Building a nanobody against an archaeal HEPN domain protein

An aspartate stands out on the target surface studied here. It sits on a helix among greasy neighbours, so a binder has to offer it polar contacts while covering the hydrophobic residues around it. The target is a HEPN domain protein from Candidatus Parvarchaeota, and the sequence shown may be one domain of it. The binder is a nanobody, a single antibody domain that grips mainly through three loops, CDR1, CDR2 and CDR3. All structures and outcomes below were computed by a structure prediction model; none was measured in an assay. Both chains are numbered sequentially from their first residue.

Target sequence: MERNEAADALEDARRWFDVSILAGEHGDYNIGLYSLEMSVEIALKGVLTKFGIAYPKVHDIIPLIVKLFDEKNGKLPNEFVENENLIIDTFRELLKRRGPAGYTFNSNIKIADLKGDFNTYSKAAEKIIKLCLKAIEN
Starting nanobody sequence: EVQLVESGGGLVQPGGSLRLSCTASGMDISRRFVGWYRQAPGNQRELAATITKYGYAYYADSVKGRFTISRDKNTVYLQMNSLKPEDTAVYYCHLLVTEGLLPRERYWGQGTQVTVSS

The aspartate is the target's Asp18. In the starting model, three binder residues lay against it: Phe33 from CDR1, and Thr52 and Tyr54 from CDR2. Thr52 also hydrogen-bonded to it. Phe33 reached the target's Ile21 and Leu22 as well, and Thr50 and Tyr58 touched Leu22. CDR3 covered the other side of the site, with Leu101 and Leu102 against the target's Phe17 and Glu126, while Arg106 formed a salt bridge with the target's Glu25. Each mutant below was built on the best design so far, called the current lead, and compared with it.

The first mutant carried two CDR3 substitutions, Leu96Arg and Leu101Lys. If the pair was introduced into the binder, binding to the target was predicted to weaken greatly, so the starting design remained the current lead. Leu96 had rested on the target's Glu25, and Leu101 on Phe17, Glu126 and Ile129, with a backbone hydrogen bond to Glu126. Neither new side chain could be placed with confidence. A likely cost was putting lysine's charge against Phe17 and Ile129, although the pair cannot show which substitution did the damage.

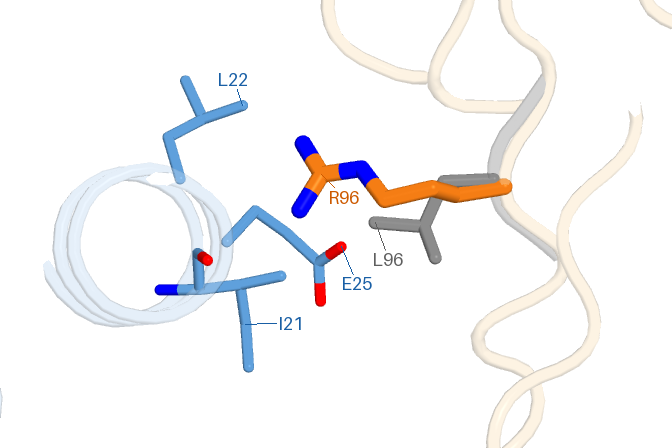
Leu96Arg laid onto the earlier design's pose, with the old side chain gray, the new one orange and the target's Ile21, Leu22 and Glu25 blue. Throughout, dashed lines are the polar contacts of just the one model drawn; the discussion ignores those that don't recur across predictions.

The next mutant combined Tyr56Phe in CDR2 with Pro103Lys in CDR3. For binding to the target, the two together were predicted to be very harmful, and the current lead stayed as it was. Tyr56 had packed against the target's Arg15 and hydrogen-bonded to it, while Pro103 had covered Ile21. The model gave no reliable position for either replacement. Lysine's charge probably suited the hydrophobic Ile21 poorly, but the separate effects remain unknown.

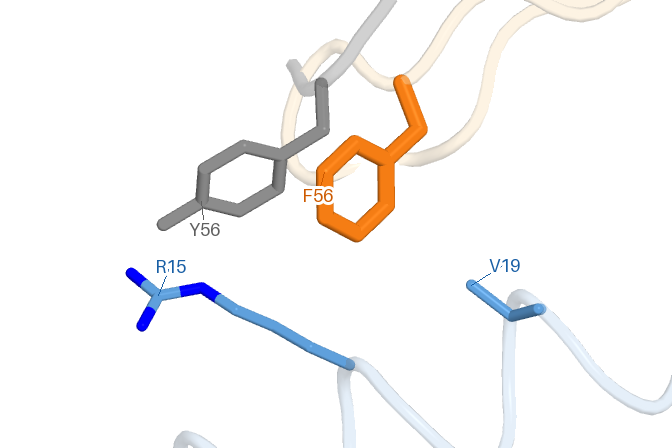
Tyr56Phe beside the target's Arg15 and Val19.

Arg32Gln in CDR1 and Leu101Phe in CDR3 were then evaluated together, and the resulting binder was predicted to be a tighter binder of the target than the current lead. It became the new lead. Residue 32 had no steady target contact before or after. Phe101 kept Leu101's contacts with the target's Phe17, Glu126 and Ile129, and its backbone hydrogen bond to Glu126. Elsewhere, the backbones of Lys53 and Tyr54 gained hydrogen bonds to Asp18, while Phe33 lost its contact with Leu22. Phenylalanine's larger aromatic surface may have helped, though Arg32Gln cannot be excluded as a contributor.

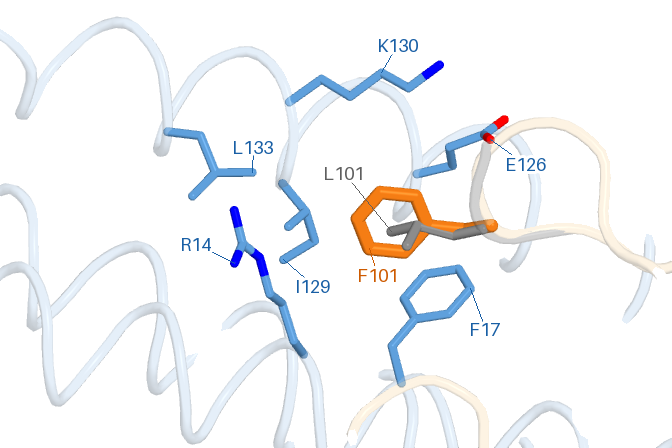
Leu101Phe among the target's Arg14, Phe17, Glu126, Ile129, Lys130 and Leu133.

A single substitution followed at the same CDR3 position, Phe101Gly. Of the two, the current lead and this mutant, the better binder of the target was predicted to be the current lead, by a large margin, so it was kept. Phe101 had packed against the target's Phe17, Glu126 and Ile129; Gly101 had no confident placement. Glycine has no side chain with which to cover those residues, which probably explains the loss. Because nothing else changed, the effect belongs to this substitution.

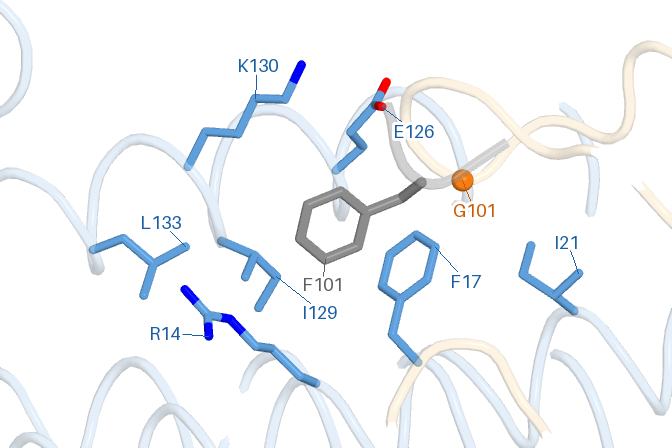
Phe101Gly laid onto the earlier design's pose, near the target's Arg14, Phe17, Ile21, Glu126, Ile129, Lys130 and Leu133.

Gly55Ala in CDR2 and Leu102Tyr in CDR3 came next. If both were introduced, binding to the target was predicted to weaken greatly, and the current lead was retained. Gly55 had made only glancing contact with Asp18, whereas Leu102 had nestled among the target's Phe17, Ser122, Lys123 and Glu126. The model lost confidence in both positions. Tyrosine's different size and shape may not have fitted leucine's place, but Gly55Ala could also have contributed.

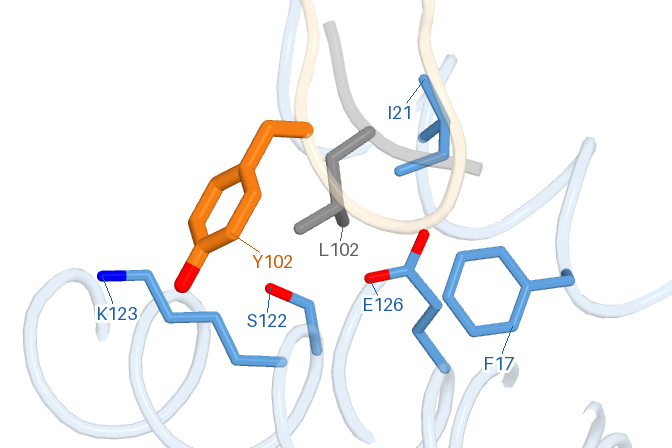
Leu102Tyr laid onto the earlier design's pose, near the target's Phe17, Ile21, Ser122, Lys123 and Glu126.

The next mutant changed two neighbours in CDR2, Thr52Ser and Lys53Phe. For binding to the target, the pair was predicted to be harmful, and the current lead stood. Thr52 had packed on Asp18 and hydrogen-bonded to it; Ser52 merely grazed Asp18 and Leu22. The backbone hydrogen bond from residue 53 to Asp18 also disappeared, as did one between the binder's Tyr37 and the target's His26. New contacts formed from Phe33 to Leu22, Tyr58 to His26 and Phe101 to Arg14. They apparently did not make up for the lost polar contacts.

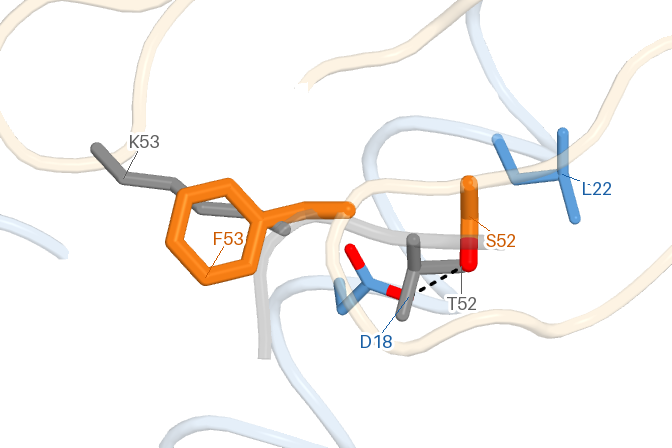
Thr52Ser and Lys53Phe beside the target's Asp18 and Leu22.

Phe33His in CDR1 and Leu96His in CDR3 were evaluated together, and the resulting binder was predicted to be a far looser binder of the target than the current lead, which was kept. Phe33 had covered Asp18 and Ile21, and Leu96 had rested on Glu25. Neither histidine settled into a dependable position. Histidine is more polar than either residue it replaced, which may have suited Ile21 badly, but the two effects cannot be separated.

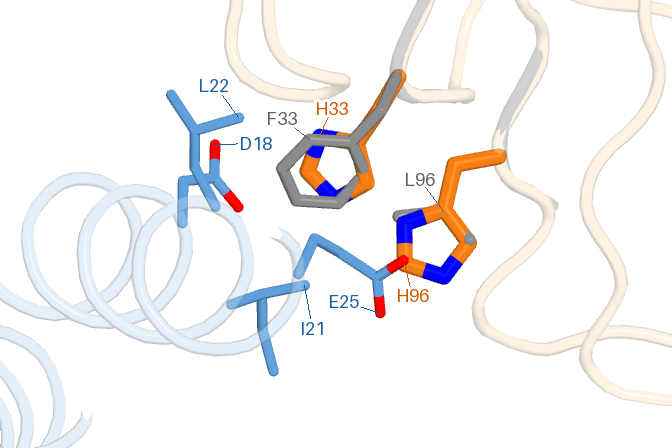
Phe33His and Leu96His laid onto the earlier design's pose, near the target's Asp18, Ile21, Leu22 and Glu25.

Two CDR2 tyrosines were then replaced through Tyr56Val and Tyr58Phe. Of the two, the current lead and this mutant, the better binder of the target was predicted to be the mutant, and it was carried forward as the new lead. In the previous lead, Tyr56 had packed against the target's Val19; Val56 packed against Arg15 instead. Phe58 kept Tyr58's contact with Leu22, and Phe101 gained one with Arg14. Losing two hydroxyl groups made this patch less polar, which may suit Leu22, but the gain belongs to the pair.

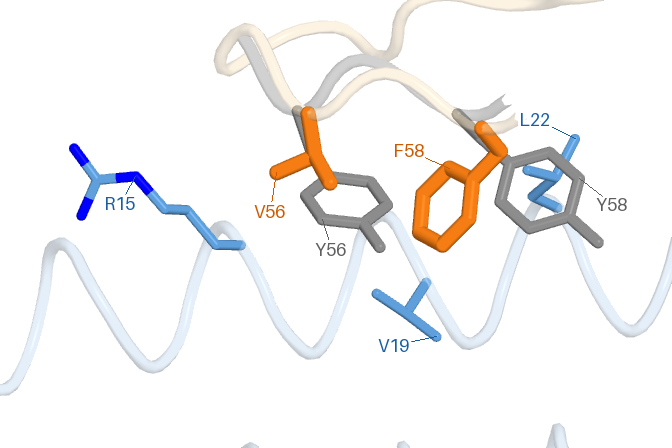
Tyr56Val and Tyr58Phe near the target's Arg15, Val19 and Leu22.

The next mutant paired Phe33Pro in CDR1 with Tyr54Gln in CDR2. If both were introduced, binding to the target was predicted to weaken greatly, so the lead did not change. Phe33 had packed on Asp18 and Ile21. Tyr54 had packed on Arg14 and Asp18, with its backbone hydrogen-bonded to Asp18. Confidence in both positions vanished. Each substitution removed an aromatic ring from the surface around Asp18, a plausible cause, though the shares are unknown.

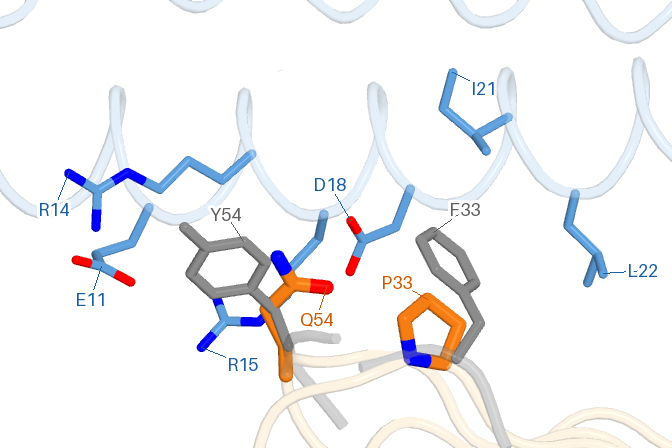
Phe33Pro and Tyr54Gln laid onto the earlier design's pose, near the target's Glu11, Arg14, Arg15, Asp18, Ile21 and Leu22.

Position 33 was then changed alone, with Phe33Trp. For binding to the target, this substitution was predicted to be harmful, and the current lead was kept. Trp33 held on to Asp18 and Ile21 and even added Leu22, while Tyr54 gained a hydrogen bond to Arg14. In exchange, Thr50 lost its contact with Leu22, and both the Thr52 hydrogen bond and the Lys53 backbone hydrogen bond to Asp18 disappeared. The larger tryptophan probably disturbed its CDR2 neighbours, so more contact at one position did not mean a better interface.

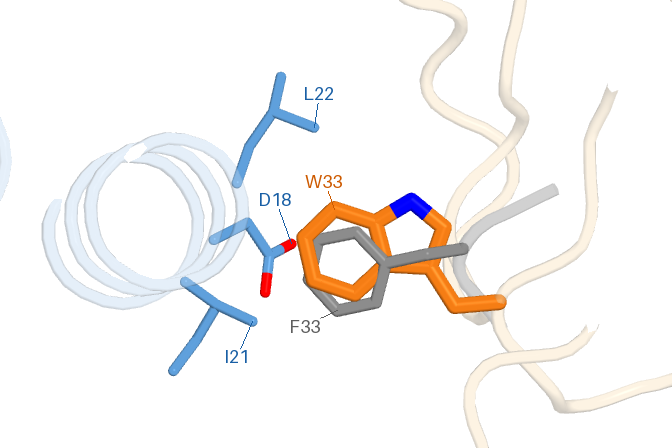
Phe33Trp beside the target's Asp18, Ile21 and Leu22.

Phe33Gly in CDR1 and Phe58Lys in CDR2 were evaluated next, and the resulting binder was predicted to be much looser on the target than the current lead, which therefore remained. Phe33 had covered Asp18 and Ile21, and Phe58 had covered Leu22. The model could place neither new residue confidently. Both substitutions took away hydrophobic surface facing hydrophobic target residues, a likely reason, but their contributions are tangled.

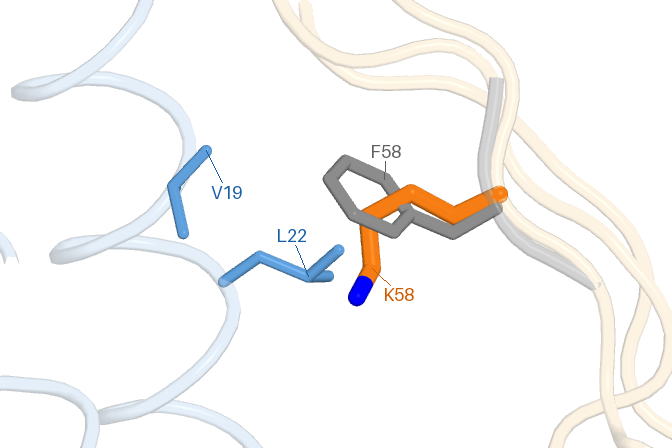
Phe58Lys laid onto the earlier design's pose, near the target's Val19 and Leu22.

Two adjacent CDR3 residues changed in the next mutant, through Leu102Met and Pro103Glu. Of the two, the current lead and this mutant, the better binder of the target was predicted to be the current lead, by a wide margin. Leu102 had packed among Phe17, Ser122, Lys123 and Glu126, and Pro103 against Ile21; no trustworthy position emerged for their replacements. Glutamate's charge was probably a poor match for Ile21, but Leu102Met may have mattered too.

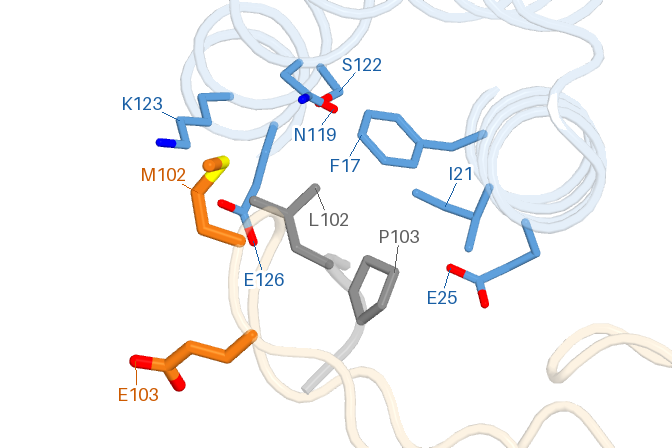
Leu102Met and Pro103Glu laid onto the earlier design's pose, near the target's Phe17, Ile21, Glu25, Asn119, Ser122, Lys123 and Glu126.

The CDR2 substitution Thr52Gln was made by itself. If it was introduced into the binder, binding to the target was predicted to weaken greatly, and the lead was unchanged. Thr52 had both packed on Asp18 and hydrogen-bonded to it, whereas Gln52 had no confident placement. Glutamine can also form hydrogen bonds, so polarity alone was evidently not enough; its greater length may have been the problem.

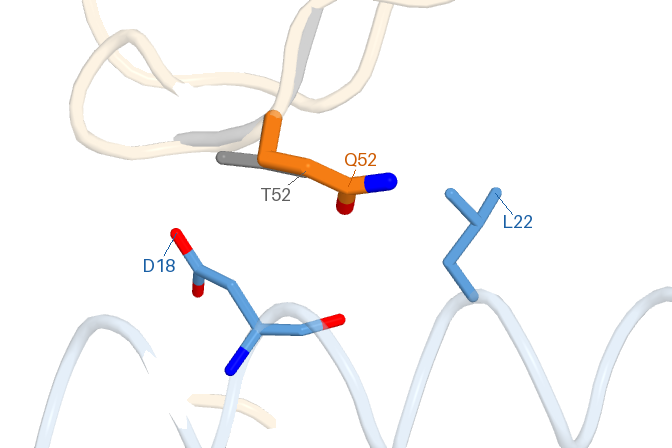
Thr52Gln laid onto the earlier design's pose, near the target's Asp18 and Leu22.

Phe33Leu in CDR1 and Thr52Asn in CDR2 followed as a pair. For binding to the target, they were predicted to be very harmful together, and the current lead was retained. Both original residues had packed on Asp18, with Phe33 also reaching Ile21 and Thr52 adding its hydrogen bond. The replacements had no reliable positions. Leucine is hydrophobic but lacks an aromatic ring, which may have mattered, though Thr52Asn could equally have been responsible.

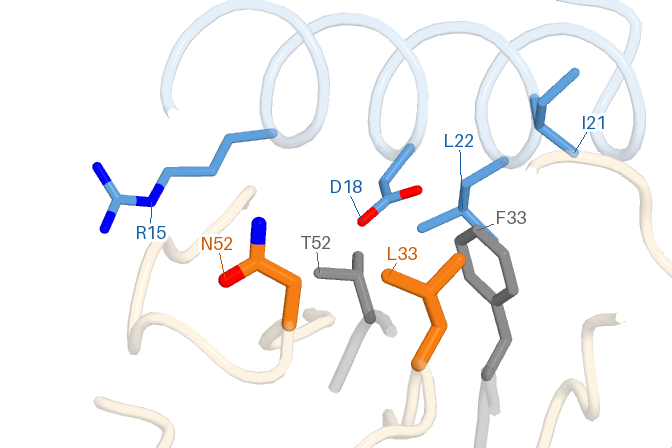
Phe33Leu and Thr52Asn near the target's Arg15, Asp18, Ile21 and Leu22.

Leu102Glu and Arg106Gly, both in CDR3, were evaluated together, and the resulting binder was predicted to be far looser on the target than the current lead, which stayed in place. Leu102 had packed among Phe17, Ser122, Lys123 and Glu126, and Arg106 had made the salt bridge with Glu25. Neither new residue was confidently placed. Charge offers a likely reason: one substitution set a glutamate near Glu126, and the other removed the positive partner of Glu25. Their separate costs are unknown.

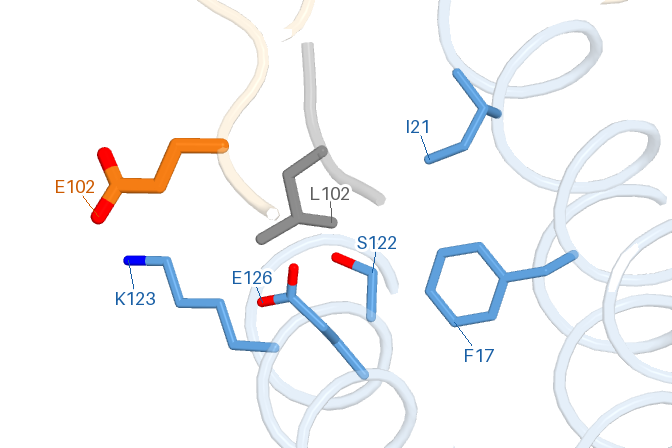
Leu102Glu laid onto the earlier design's pose, near the target's Phe17, Ile21, Ser122, Lys123 and Glu126.

The next mutant carried Thr52Lys in CDR2 and Gly100Asp in CDR3. Of the two, the current lead and this mutant, the better binder of the target was predicted to be the current lead, again by a large margin. Thr52 had packed on and hydrogen-bonded to Asp18, while Gly100 had only brushed Glu126 and Lys130. Both positions became uncertain. A lysine might seem a natural partner for Asp18, but it is much longer than threonine and may not have fitted. Gly100Asp may also have contributed.

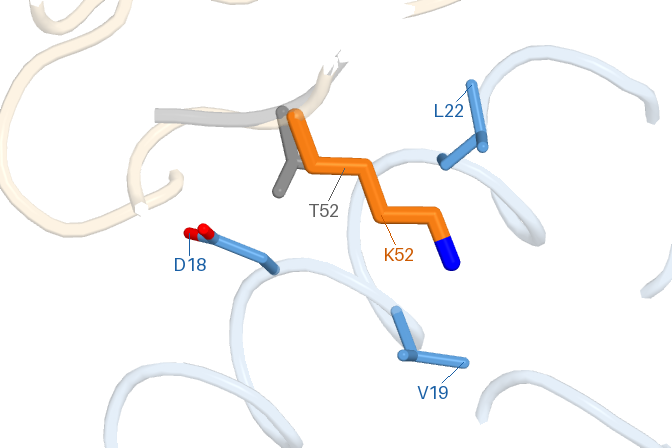
Thr52Lys laid onto the earlier design's pose, near the target's Asp18, Val19 and Leu22.

Leu102Ile, in CDR3, was a single and outwardly mild substitution. If it was introduced into the binder, binding to the target was predicted to weaken greatly, so the lead was kept. Leu102 had packed among Phe17, Ser122, Lys123 and Glu126; Ile102 had no dependable placement. The two side chains are equally hydrophobic in broad terms and contain the same atoms, so the difference probably lay in their shape.

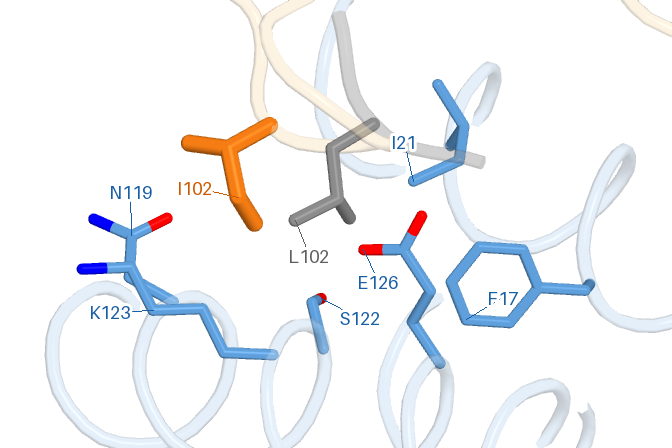
Leu102Ile near the target's Phe17, Ile21, Asn119, Ser122, Lys123 and Glu126.

Ala57Leu, in CDR2, was also made alone. For binding to the target, it was predicted to be beneficial, and the mutant became the new lead. Neither Ala57 nor Leu57 made a steady contact with the target, so the contacts do not explain the improvement.

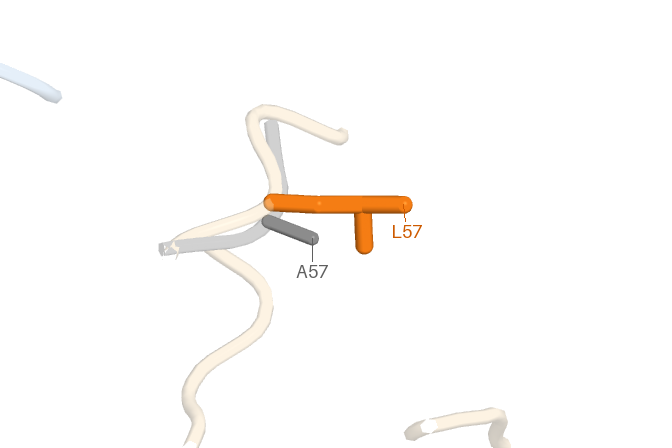
Ala57Leu in CDR2, with no target residue close enough to be drawn.

That mutant was the best design overall, and it was predicted to bind far better than the starting nanobody. It combined Arg32Gln, Tyr56Val, Ala57Leu, Tyr58Phe and Leu101Phe.

Final nanobody sequence: EVQLVESGGGLVQPGGSLRLSCTASGMDISRQFVGWYRQAPGNQRELAATITKYGVLFYADSVKGRFTISRDKNTVYLQMNSLKPEDTAVYYCHLLVTEGFLPRERYWGQGTQVTVSS

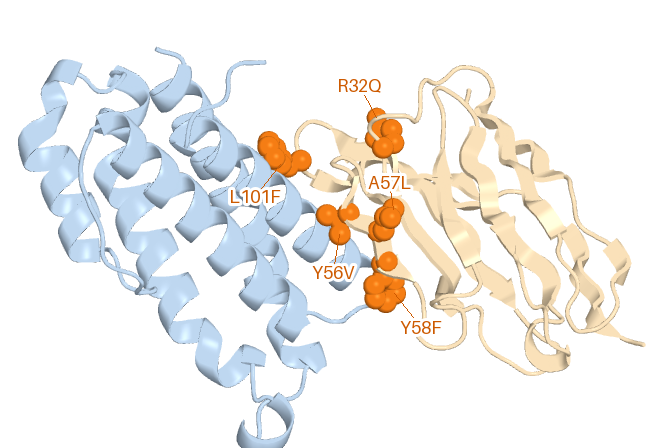
The whole final complex, target pale blue and binder pale orange, with the side chains that differ from the start, at positions 32, 56, 57, 58 and 101, as orange spheres.

The predictions favored a binder that meets Asp18 with compact polar contacts and covers the hydrophobic residues around it. At position 52, threonine was preferred: glutamine alone was very harmful, and serine, asparagine and lysine each appeared in a losing pair. At position 33, phenylalanine was favored. Tryptophan alone was worse, while histidine, proline, glycine and leucine all failed in combinations. Tyr54 is also worth keeping, although its only replacement was tested alongside a change at 33.

In CDR3, position 101 favored a large aromatic side chain against the target's Phe17, Glu126 and Ile129. Glycine there was clearly damaging, while the evidence for phenylalanine over leucine and against lysine came from pairs. Position 102 was the least forgiving: isoleucine alone was very harmful, and tyrosine, methionine and glutamate all sat in losing pairs, so leucine should stay. The predictions also advise against charge at 103, which faces Ile21, and favor keeping Leu96 and the Arg106 salt bridge with Glu25, though none of these three positions was tested alone.

In CDR2, valine at 56 and phenylalanine at 58 were favored as a pair, and lysine at 58 is best avoided, with the caution that it too was tested in company. Leucine at 57 helped by itself for reasons the contacts do not reveal. Overall, the predictions favor preserving well-fitted side chains and avoiding swaps justified only by similar polarity, opposite charge or extra contact.